# A Nanobody on the Helical and Stranded Face of a Bacterial Surface Antigen Domain

## The target and its site

The target is a bacterial surface antigen domain-containing protein, and the chain used here may be only one domain of it.

Target sequence: MMNDYDRKQQENAVFFALNNLKTGQLTRWYNGNTGARGTVKVSMSYPQGSGYCRVLMSQIYYNNKKRDFSETACINSIDNTWRFVR

The binder is a nanobody, a single antibody domain that meets its target mainly through three loops, CDR1, CDR2 and CDR3.

Starting binder sequence: QVQLQESGGGLVQAGGSLRLSCAASERTSSFYAVGWFRQAPGREREFLAQINWDLGSTYYAESVKDRTTISRDNAKNTVYLEMNNLNADDTGIYFCAALSKSRRYARGQWKYWGQGTQVTVSS

Predicted structure:
Amino acid sequence: MMNDYDRKQQENAVFFALNNLKTGQLTRWYNGNTGARGTVKVSMSYPQGSGYCRVLMSQIYYNNKKRDFSETACINSIDNTWRFVR
Amino acid sequence: QVQLQESGGGLVQAGGSLRLSCAASERTSSFYAVGWFRQAPGREREFLAQINWDLGSTYYAESVKDRTTISRDNAKNTVYLEMNNLNADDTGIYFCAALSKSRRYARGQWKYWGQGTQVTVSS
């Protein structure tokens, strides 16, 4: 399991991507103390209800392990809050 | 209510530098992040830089990353944008904005915006 610092690095990269990146763009983070690193890419954006959703693809490397996973987050015009689906 | 006020704009010579300030009416530690944007006439608002409060992580638009620095002064509730080697394409209105803290899974989009400060780059 990643330490709290690196988990926060990944969380910050996710929200940076959701708020600022265009579809197809990515952001990276790296911790020189642990060697952990991650990449978050916005792979898709599509309309949903009063707002839209974005699909993120993440790759995380730590402790000689690689994890790949996707997440979907949606935002609406009412509360301007990202909500992750499942 | 949260208010953001930009200052430090004005006329700058090409090749010069700017340093903008964003003062907040509340402690900036109550935000998740503060960012800087700009808008040139006839163009869409463009993201420049962001600083997160928890780890102090900084993020920059690719087009300006080599000559731009975002920083903060917690004692003054102020976030700064420095940009070097200015050219005419840097002319525009510069805005600071804030993302509020949100509970689990949710950060919200840029909720609070300043009124902007004009930067004009002359040759």

Residues are numbered sequentially along each chain, not by an antibody scheme. The site on the target has two parts. Its helices present Tyr5, Lys8, Gln9, Glu11, Asn12, Ala13, Phe15, Phe16, Asn19 and Asn20, a mixture of aromatic rings and polar groups. Its strands add Thr27, Ile75, Asn80, Thr81, Trp82 and Phe84. The starting nanobody could not be placed on this surface with confidence.

The structures and the outcomes alike are computed, and no experiment has confirmed them. Each trial changed the running best, and a change was carried forward only if the new design was predicted to bind more tightly. Readers may like to guess each outcome before reading on.

## Two loop tyrosines, in CDR2 and CDR1

The first trial made the substitution Tyr59Ser, in CDR2 of the starting binder. With no reliable pose, the contacts of Tyr59 could not be stated. The variant was predicted to bind more weakly, so the start remained the running best. Ser59 had no reliable pose either, and the contacts cannot explain the result. One plausible factor is the loss of a large aromatic side chain.

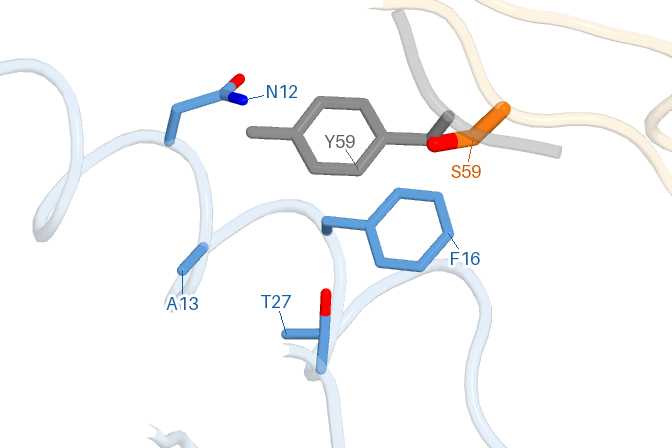
Close-up of Tyr59Ser, with the old side chain in gray, the new one in orange and target residues Asn12, Ala13, Phe16 and Thr27 in blue. These views use one predicted model apiece and draw its polar contacts as dashes; the description keeps to bonds found in a majority of the models.

The second trial moved to CDR1 with Tyr32Val, again on the starting binder and again without dependable contacts for the old residue. This substitution was also expected to hurt, and it was not kept. Valine is smaller than tyrosine and lacks its hydroxyl group, which may matter beside a partly polar helix, but no modelled contact was available to test that idea.

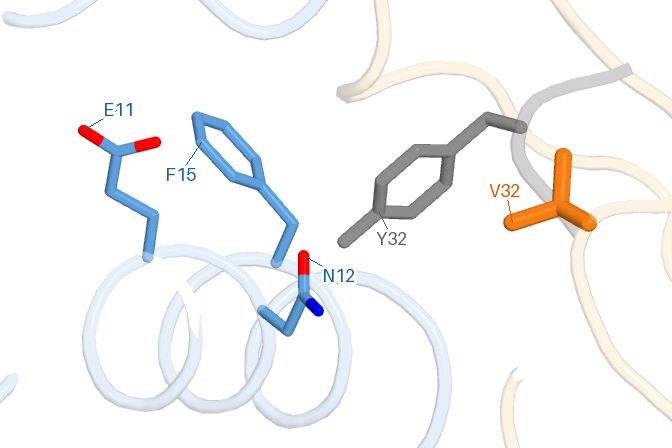
Close-up of Tyr32Val, with target residues Glu11, Asn12 and Phe15.

## The middle of CDR2

The third trial joined two CDR2 changes, Asn52Phe + Leu55Ile. The contacts of Asn52 and Leu55 were unknown, for the same reason as before. The pair was predicted to bind more tightly than the start and became the new running best. The complex could now be modelled with confidence: Phe52 lay against the target's Asn12 and Phe16, and Ile55 against Tyr5, Lys8 and Gln9. An aromatic ring beside Phe16 is a likely source of the gain, though the trial does not separate the two substitutions.

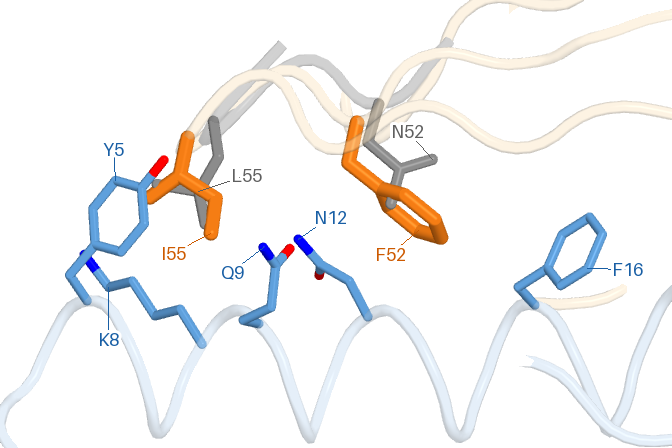
Close-up of Asn52Phe + Leu55Ile, with target residues Tyr5, Lys8, Gln9, Asn12 and Phe16.

The next trial tested Phe52Leu, replacing the ring that rested on Asn12 and Phe16 with a branched aliphatic chain. The variant was predicted to bind much more weakly, and Phe52 stayed. The confident placement was lost, so Leu52 has no contacts to report. Leucine is hydrophobic too, which suggests that this position calls for the aromatic ring and not just for greasiness.

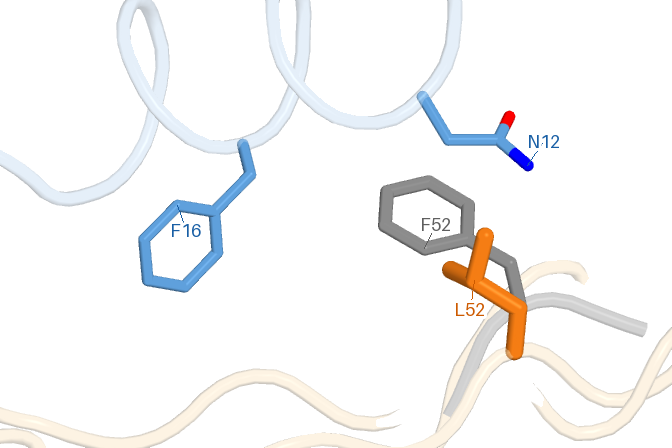
Close-up of Phe52Leu, with target residues Asn12 and Phe16.

## CDR3, and CDR2 facing the helix

Attention then passed to CDR3 with Arg107Val. Arg107 had rested against the target's Phe15, while its backbone formed a hydrogen bond to Asn19. The substitution was expected to help, and the design carrying Val107 became the running best. Val107 still lay against Phe15, and its backbone now paired with that of Trp82. Nearby, Gln109 gained a backbone-to-backbone hydrogen bond with Asn80. A compact, uncharged side chain probably suits these aromatic neighbours better than a long, charged one.

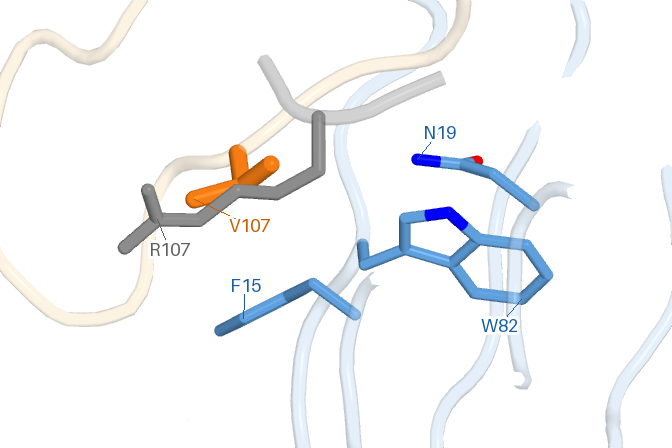
Close-up of Arg107Val, with target residues Phe15, Asn19 and Trp82.

Asp54His came next, in CDR2. Asp54 had formed a hydrogen bond to Asn12 on the target's helix. The histidine variant was predicted to bind far more weakly and was dropped. It had no reliable pose, so the fate of the hydrogen bond is unknown. The ring of histidine is bulkier than the short side chain of aspartate, and that may be the difficulty.

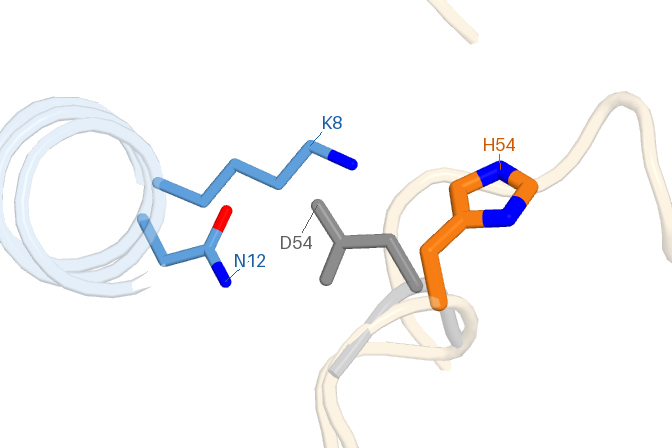
Close-up of Asp54His, with the variant laid onto the earlier design's pose and target residues Lys8 and Asn12.

Phe52Leu was then tried on the newer running best, the one with Val107. Phe52 still rested on Asn12 and Phe16. As on the earlier background, leucine was expected to hurt badly, and the running best did not change. The confident pose disappeared once more. The repeat strengthens the inference that an aromatic side chain matters here.

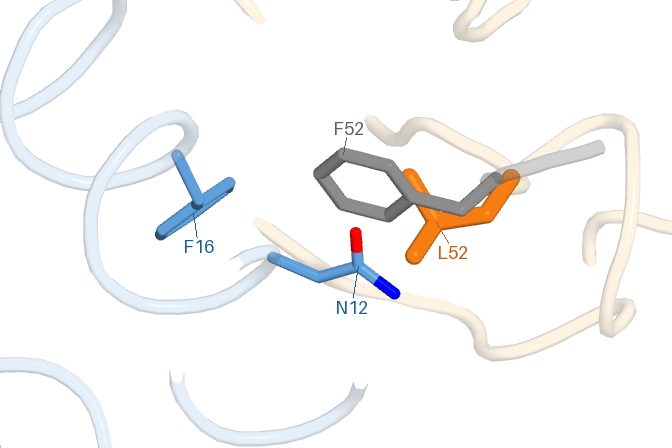
Close-up of Phe52Leu on the design carrying Val107, with target residues Asn12 and Phe16.

## Pairs of positions across the loops

One trial combined CDR1 and CDR3, with Tyr32Gln + Val107Leu. Tyr32 had made a hydrogen bond to Asn12 and lain against Asn12 and Phe15, while Val107 touched Phe15 and paired with the backbone of Trp82. The double variant was predicted to bind more weakly and was set aside. Gln32 kept only Phe15. Leu107 kept its old contacts and also reached Leu18 and the side of Trp82, while Phe52 gained Phe15. Against that, the backbone of Gly108 lost its hydrogen bond to Asn19, and Gln109 lost a hydrogen bond to the target's Tyr52 and its contact with Ile75. The added hydrophobic contact evidently did not make up for the losses, but the blame cannot be divided between the two changes.

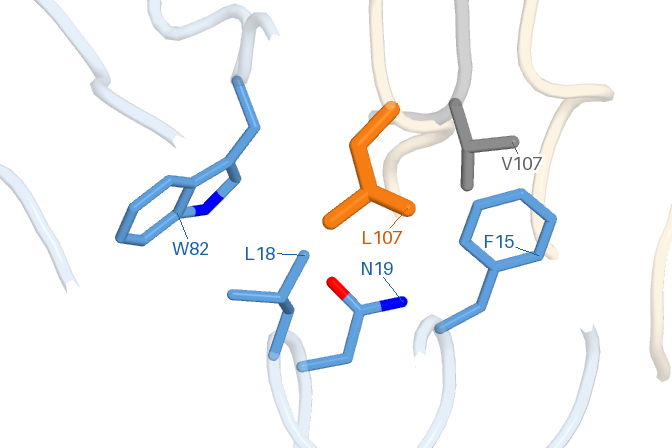
Close-up of Val107Leu, with target residues Phe15, Leu18, Asn19 and Trp82.

Another pair, Asp54Tyr + Gln109Tyr, placed a tyrosine in both CDR2 and CDR3. Asp54 had its hydrogen bond to Asn12. Gln109 had a hydrogen bond to the target's Tyr52, contact with Ile75 and backbone pairing with Asn80. The pair was predicted to bind much more weakly, and neither tyrosine was kept. No dependable pose remained. Two bulky rings in place of smaller polar side chains may have been too much to fit, though either one alone could be responsible.

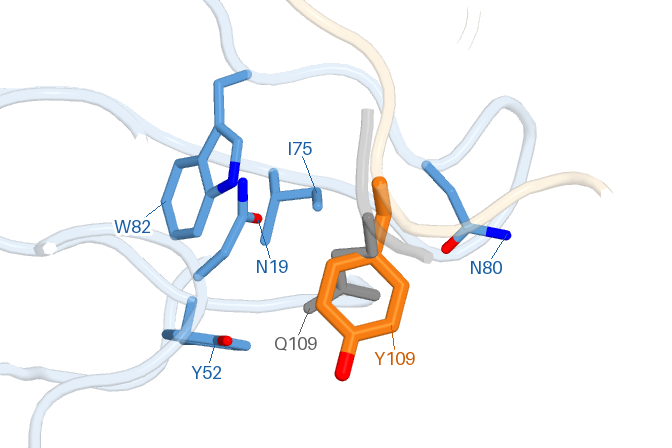
Close-up of Gln109Tyr, with target residues Asn19, Tyr52, Ile75, Asn80 and Trp82.

The following trial was Tyr59Trp + Gly108Leu. The side chain of Tyr59 had made a hydrogen bond to the backbone of Ala13 and lain against Ala13, Phe16 and Thr27, and the backbone of Gly108 had bonded to Asn19. Together the substitutions were expected to hurt, and the running best stood. Trp59 rested on Asn12, Ala13 and Phe16 and bonded to Thr27, but the bond to Ala13 was gone. Leu108 made only slight contact with Asn80 and lost the bond to Asn19. Elsewhere, Phe47 left Asn20 and Gln109 lost its bond to Tyr52. The lost hydrogen bonds offer a likely reason, with the two changes unseparated.

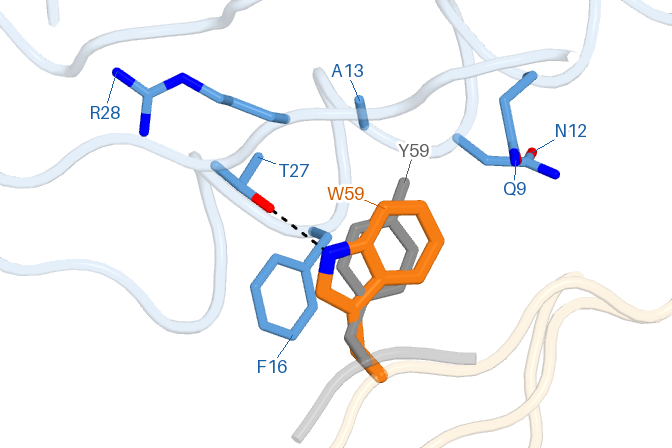
Close-up of Tyr59Trp, with target residues Gln9, Asn12, Ala13, Phe16, Thr27 and Arg28.

## Positions 59 and 52 in CDR2

Tyr59Ala tested position 59 by itself, cutting back the side chain that touched Ala13, Phe16 and Thr27. The variant was predicted to bind more weakly and was not adopted. Ala59 kept contact with Phe16 alone. Phe52 also lost Phe16, and Ser57 lost its hydrogen bonds to Gln9 and Asn12. Alanine is too small to replace the tyrosine's contacts and cannot form its side-chain hydrogen bond, which probably accounts for much of the loss.

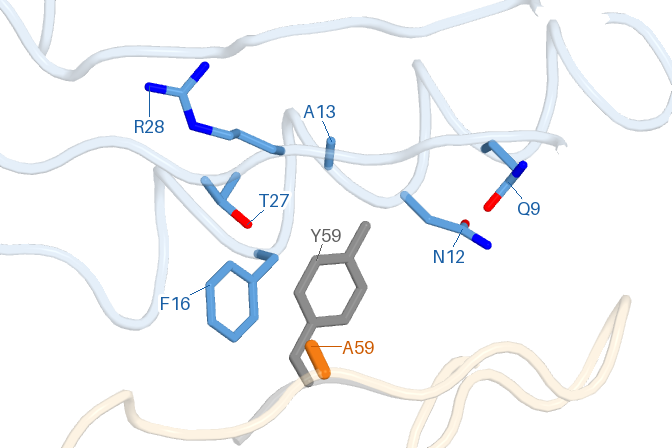
Close-up of Tyr59Ala, with target residues Gln9, Asn12, Ala13, Phe16, Thr27 and Arg28.

Phe52Gly removed the side chain that lay against Asn12 and Phe16. A large loss of predicted binding followed, and Phe52 was retained. The variant could not be placed reliably. Glycine offers nothing to cover Phe16, which fits the result.

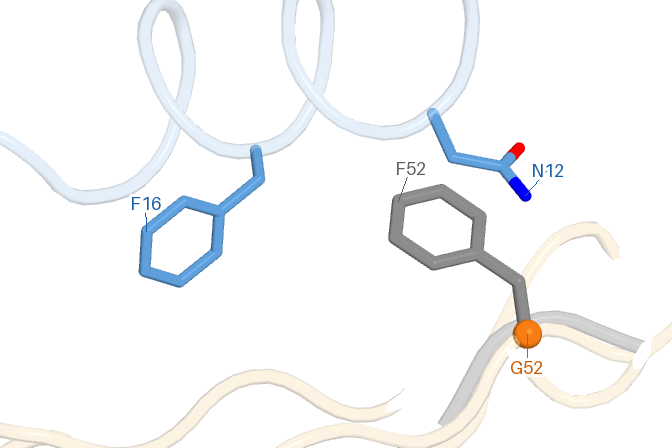
Close-up of Phe52Gly, with target residues Asn12 and Phe16.

At the same position, Phe52Glu exchanged the ring on Asn12 and Phe16 for a negatively charged chain. This substitution, too, was expected to hurt severely, and it went no further. Again the model gave no trustworthy pose. A charged group is a poor partner for the aromatic Phe16, a likely reason for the drop.

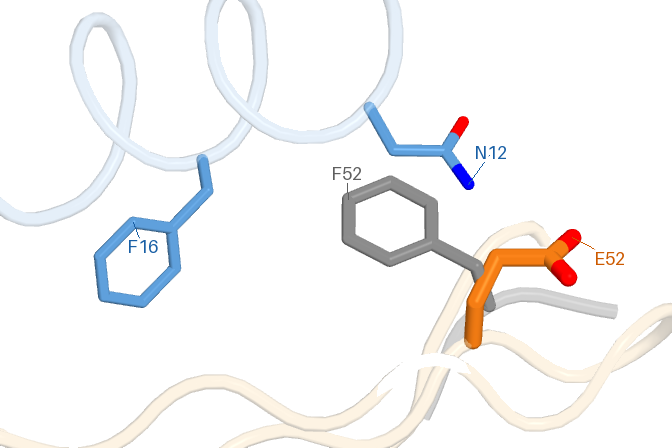
Close-up of Phe52Glu, with target residues Asn12 and Phe16.

## CDR3 beside the strands, and Ser57 in CDR2

In CDR3, Tyr105Val altered a residue that had only grazed the target's Trp82 and Phe84. The variant was predicted to bind more weakly, so tyrosine stayed. Val105 kept a light touch on Trp82 but not on Phe84, and the backbone of Gly108 lost its hydrogen bond to Asn19. The smaller side chain probably gives less cover to these strand aromatics.

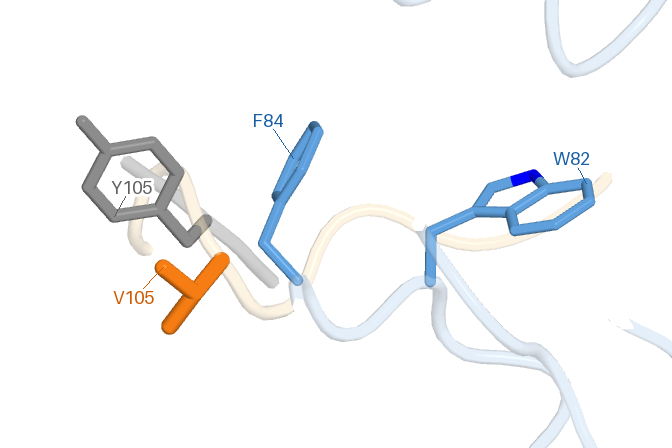
Close-up of Tyr105Val, with target residues Trp82 and Phe84.

Ser57Gly returned to CDR2. Ser57 had made hydrogen bonds to Gln9 and Asn12 on the helix. Predicted binding weakened, and the serine was kept. Gly57 had no lasting contact with the target, although Asp54 now lay against Lys8. Glycine has no hydroxyl group, so the lost hydrogen bonds are the likely cause.

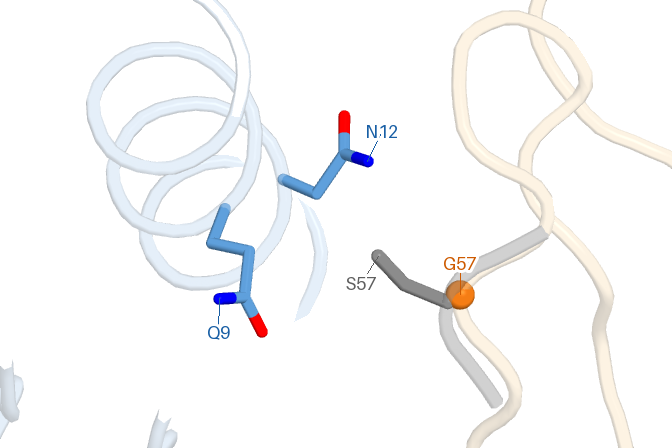
Close-up of Ser57Gly, with target residues Gln9 and Asn12.

Val107Phe enlarged the CDR3 side chain that rested on Phe15 and paired through its backbone with Trp82. The change was expected to hurt, and Val107 held its place. Phe107 preserved both contacts, but Gly108 lost its backbone bond to Asn19 and Gln109 its bond to the target's Tyr52. The larger ring may have disturbed these neighbours.

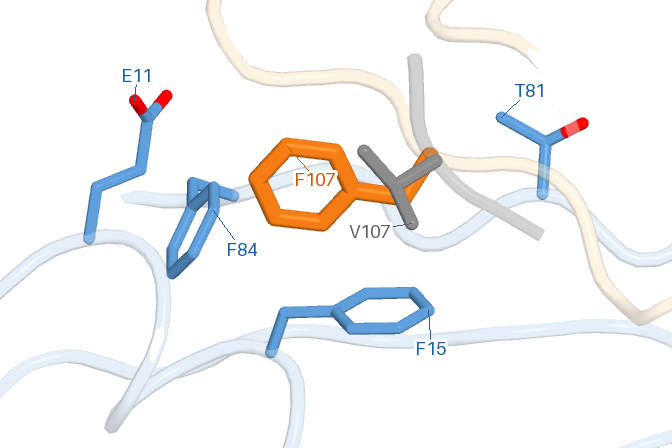
Close-up of Val107Phe, with target residues Glu11, Phe15, Thr81 and Phe84.

## Positions 54, 50 and 103

Asp54Asn made a small change in CDR2, swapping a charged acid for a neutral amide of similar size. Asp54 had its hydrogen bond to Asn12. The variant was predicted to bind more tightly and became the running best. Asn54 made the same hydrogen bond, so the contacts do not explain the gain. Removal of the negative charge is one possible factor.

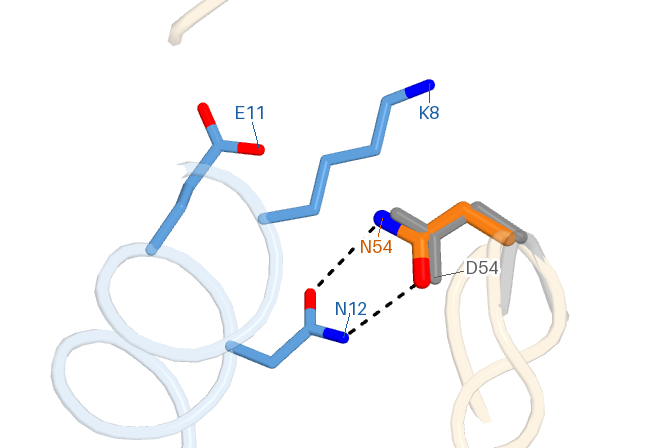
Close-up of Asp54Asn, with target residues Lys8, Glu11 and Asn12.

Gln50Phe + Arg103Glu paired a CDR2 position with one in CDR3. Gln50 had lain against Phe16, while Arg103 had no lasting contact with the target. The double variant was predicted to bind far more weakly and was rejected. The binder settled in a different pose, with Phe50 against Met44 and Tyr46, outside the original site. A bulky hydrophobic ring at position 50 may favour that other surface, but the charge reversal at 103 came with it and cannot be excluded.

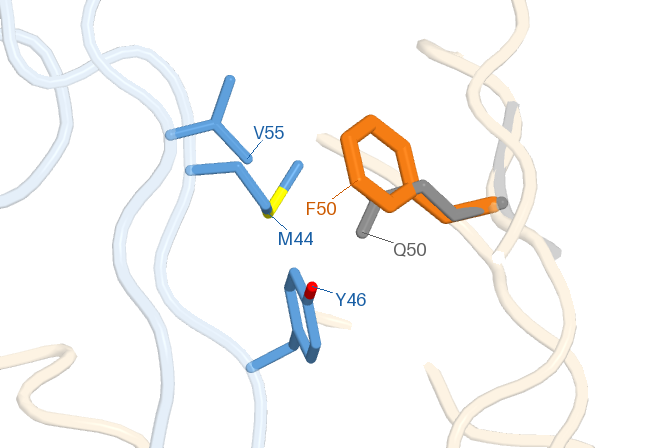
Close-up of Gln50Phe, with the old binder laid onto the new pose and target residues Met44, Tyr46 and Val55.

Arg103Gln took up position 103 alone, replacing a positive charge with a neutral polar chain where the old residue had no steady contact. It was expected to help, and it replaced the running best. Gln103 made no lasting contact either. Elsewhere, Asn54 gained Lys8, Ser57 lay against Asn12 and Tyr105 reached Phe15, while Tyr32 lost its listed contacts with Asn12 and Phe15, and Phe47 lost Asn20. Any effect of position 103 must be indirect, and the contacts do not show how it arises.

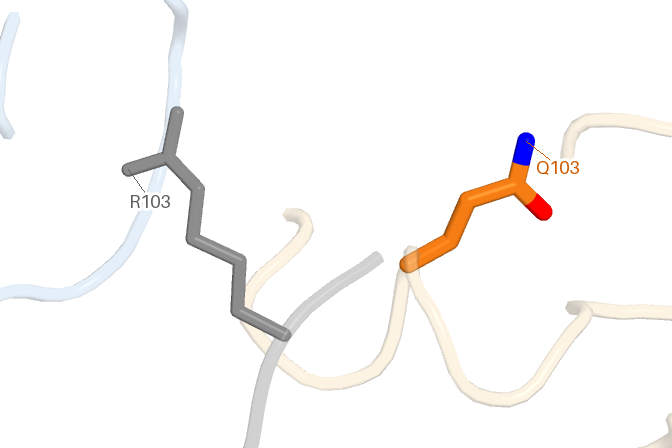
Close-up of Arg103Gln, with the old binder laid onto the new pose and no target residue close enough to be drawn.

That was the last trial, and its design is the overall best. It carries Asn52Phe + Leu55Ile + Arg107Val + Asp54Asn + Arg103Gln and is predicted to bind far more tightly than the start, through an interface modelled with confidence.

Final binder sequence: QVQLQESGGGLVQAGGSLRLSCAASERTSSFYAVGWFRQAPGREREFLAQIFWNIGSTYYAESVKDRTTISRDNAKNTVYLEMNNLNADDTGIYFCAALSKSQRYAVGQWKYWGQGTQVTVSS

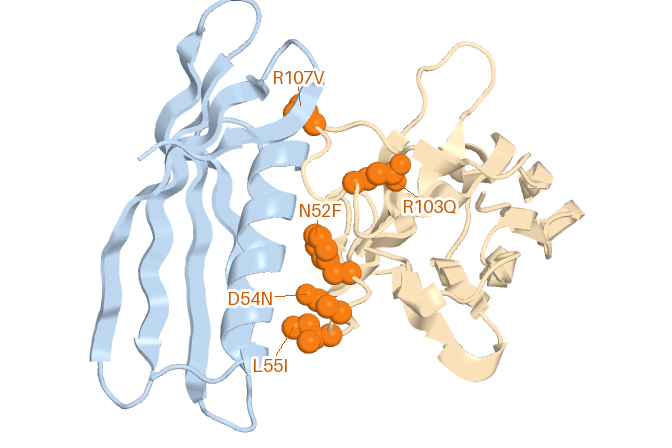
The whole final complex, with the target in pale blue, the binder in pale orange and the side chains that differ from the start as orange spheres.

## What this target wants from a binder

The predictions favor a CDR2 that covers the helix with both rings and polar groups. Position 52 is the clearest case: phenylalanine rests on Asn12 and Phe16, and leucine, glycine and glutamate were all predicted to be much worse. Position 59 favors tyrosine, which touches Ala13, Phe16 and Thr27 and bonds to the backbone of Ala13. Serine and alanine were each expected to hurt, as was tryptophan, though that came with a change at Gly108.

Between these rings, small polar residues are favored. Ser57 bonds to Gln9 and Asn12, and glycine there was predicted to be weaker. Asn54 bonds to Asn12 and touches Lys8. It was preferred to aspartate, while histidine was much worse, and tyrosine failed in a pair. Ile55 covers Tyr5, Lys8 and Gln9, but its benefit was never separated from that of Phe52. Gln50 rests on Phe16, and phenylalanine there is best avoided, with the doubt that Arg103Glu accompanied it.

Along the strands, CDR3 is predicted to do best with a compact hydrophobic residue at 107. In the final model Val107 meets Ile75, Asn80, Thr81 and Trp82. Arginine and phenylalanine were less favorable, as was leucine when joined to Tyr32Gln. Tyr105, against Phe15, Thr81 and Phe84, was preferred to valine. Gly108 offers a backbone bond to Asn19, and leucine there is a risk, though it was tested only alongside Tyr59Trp.

Two positions call for caution. Tyr32 was favored over valine in the starting binder, yet the final design improved while losing that residue's listed contacts. At 103, neutral glutamine was preferred to arginine without touching the target, a reminder that contacts alone do not account for every predicted gain.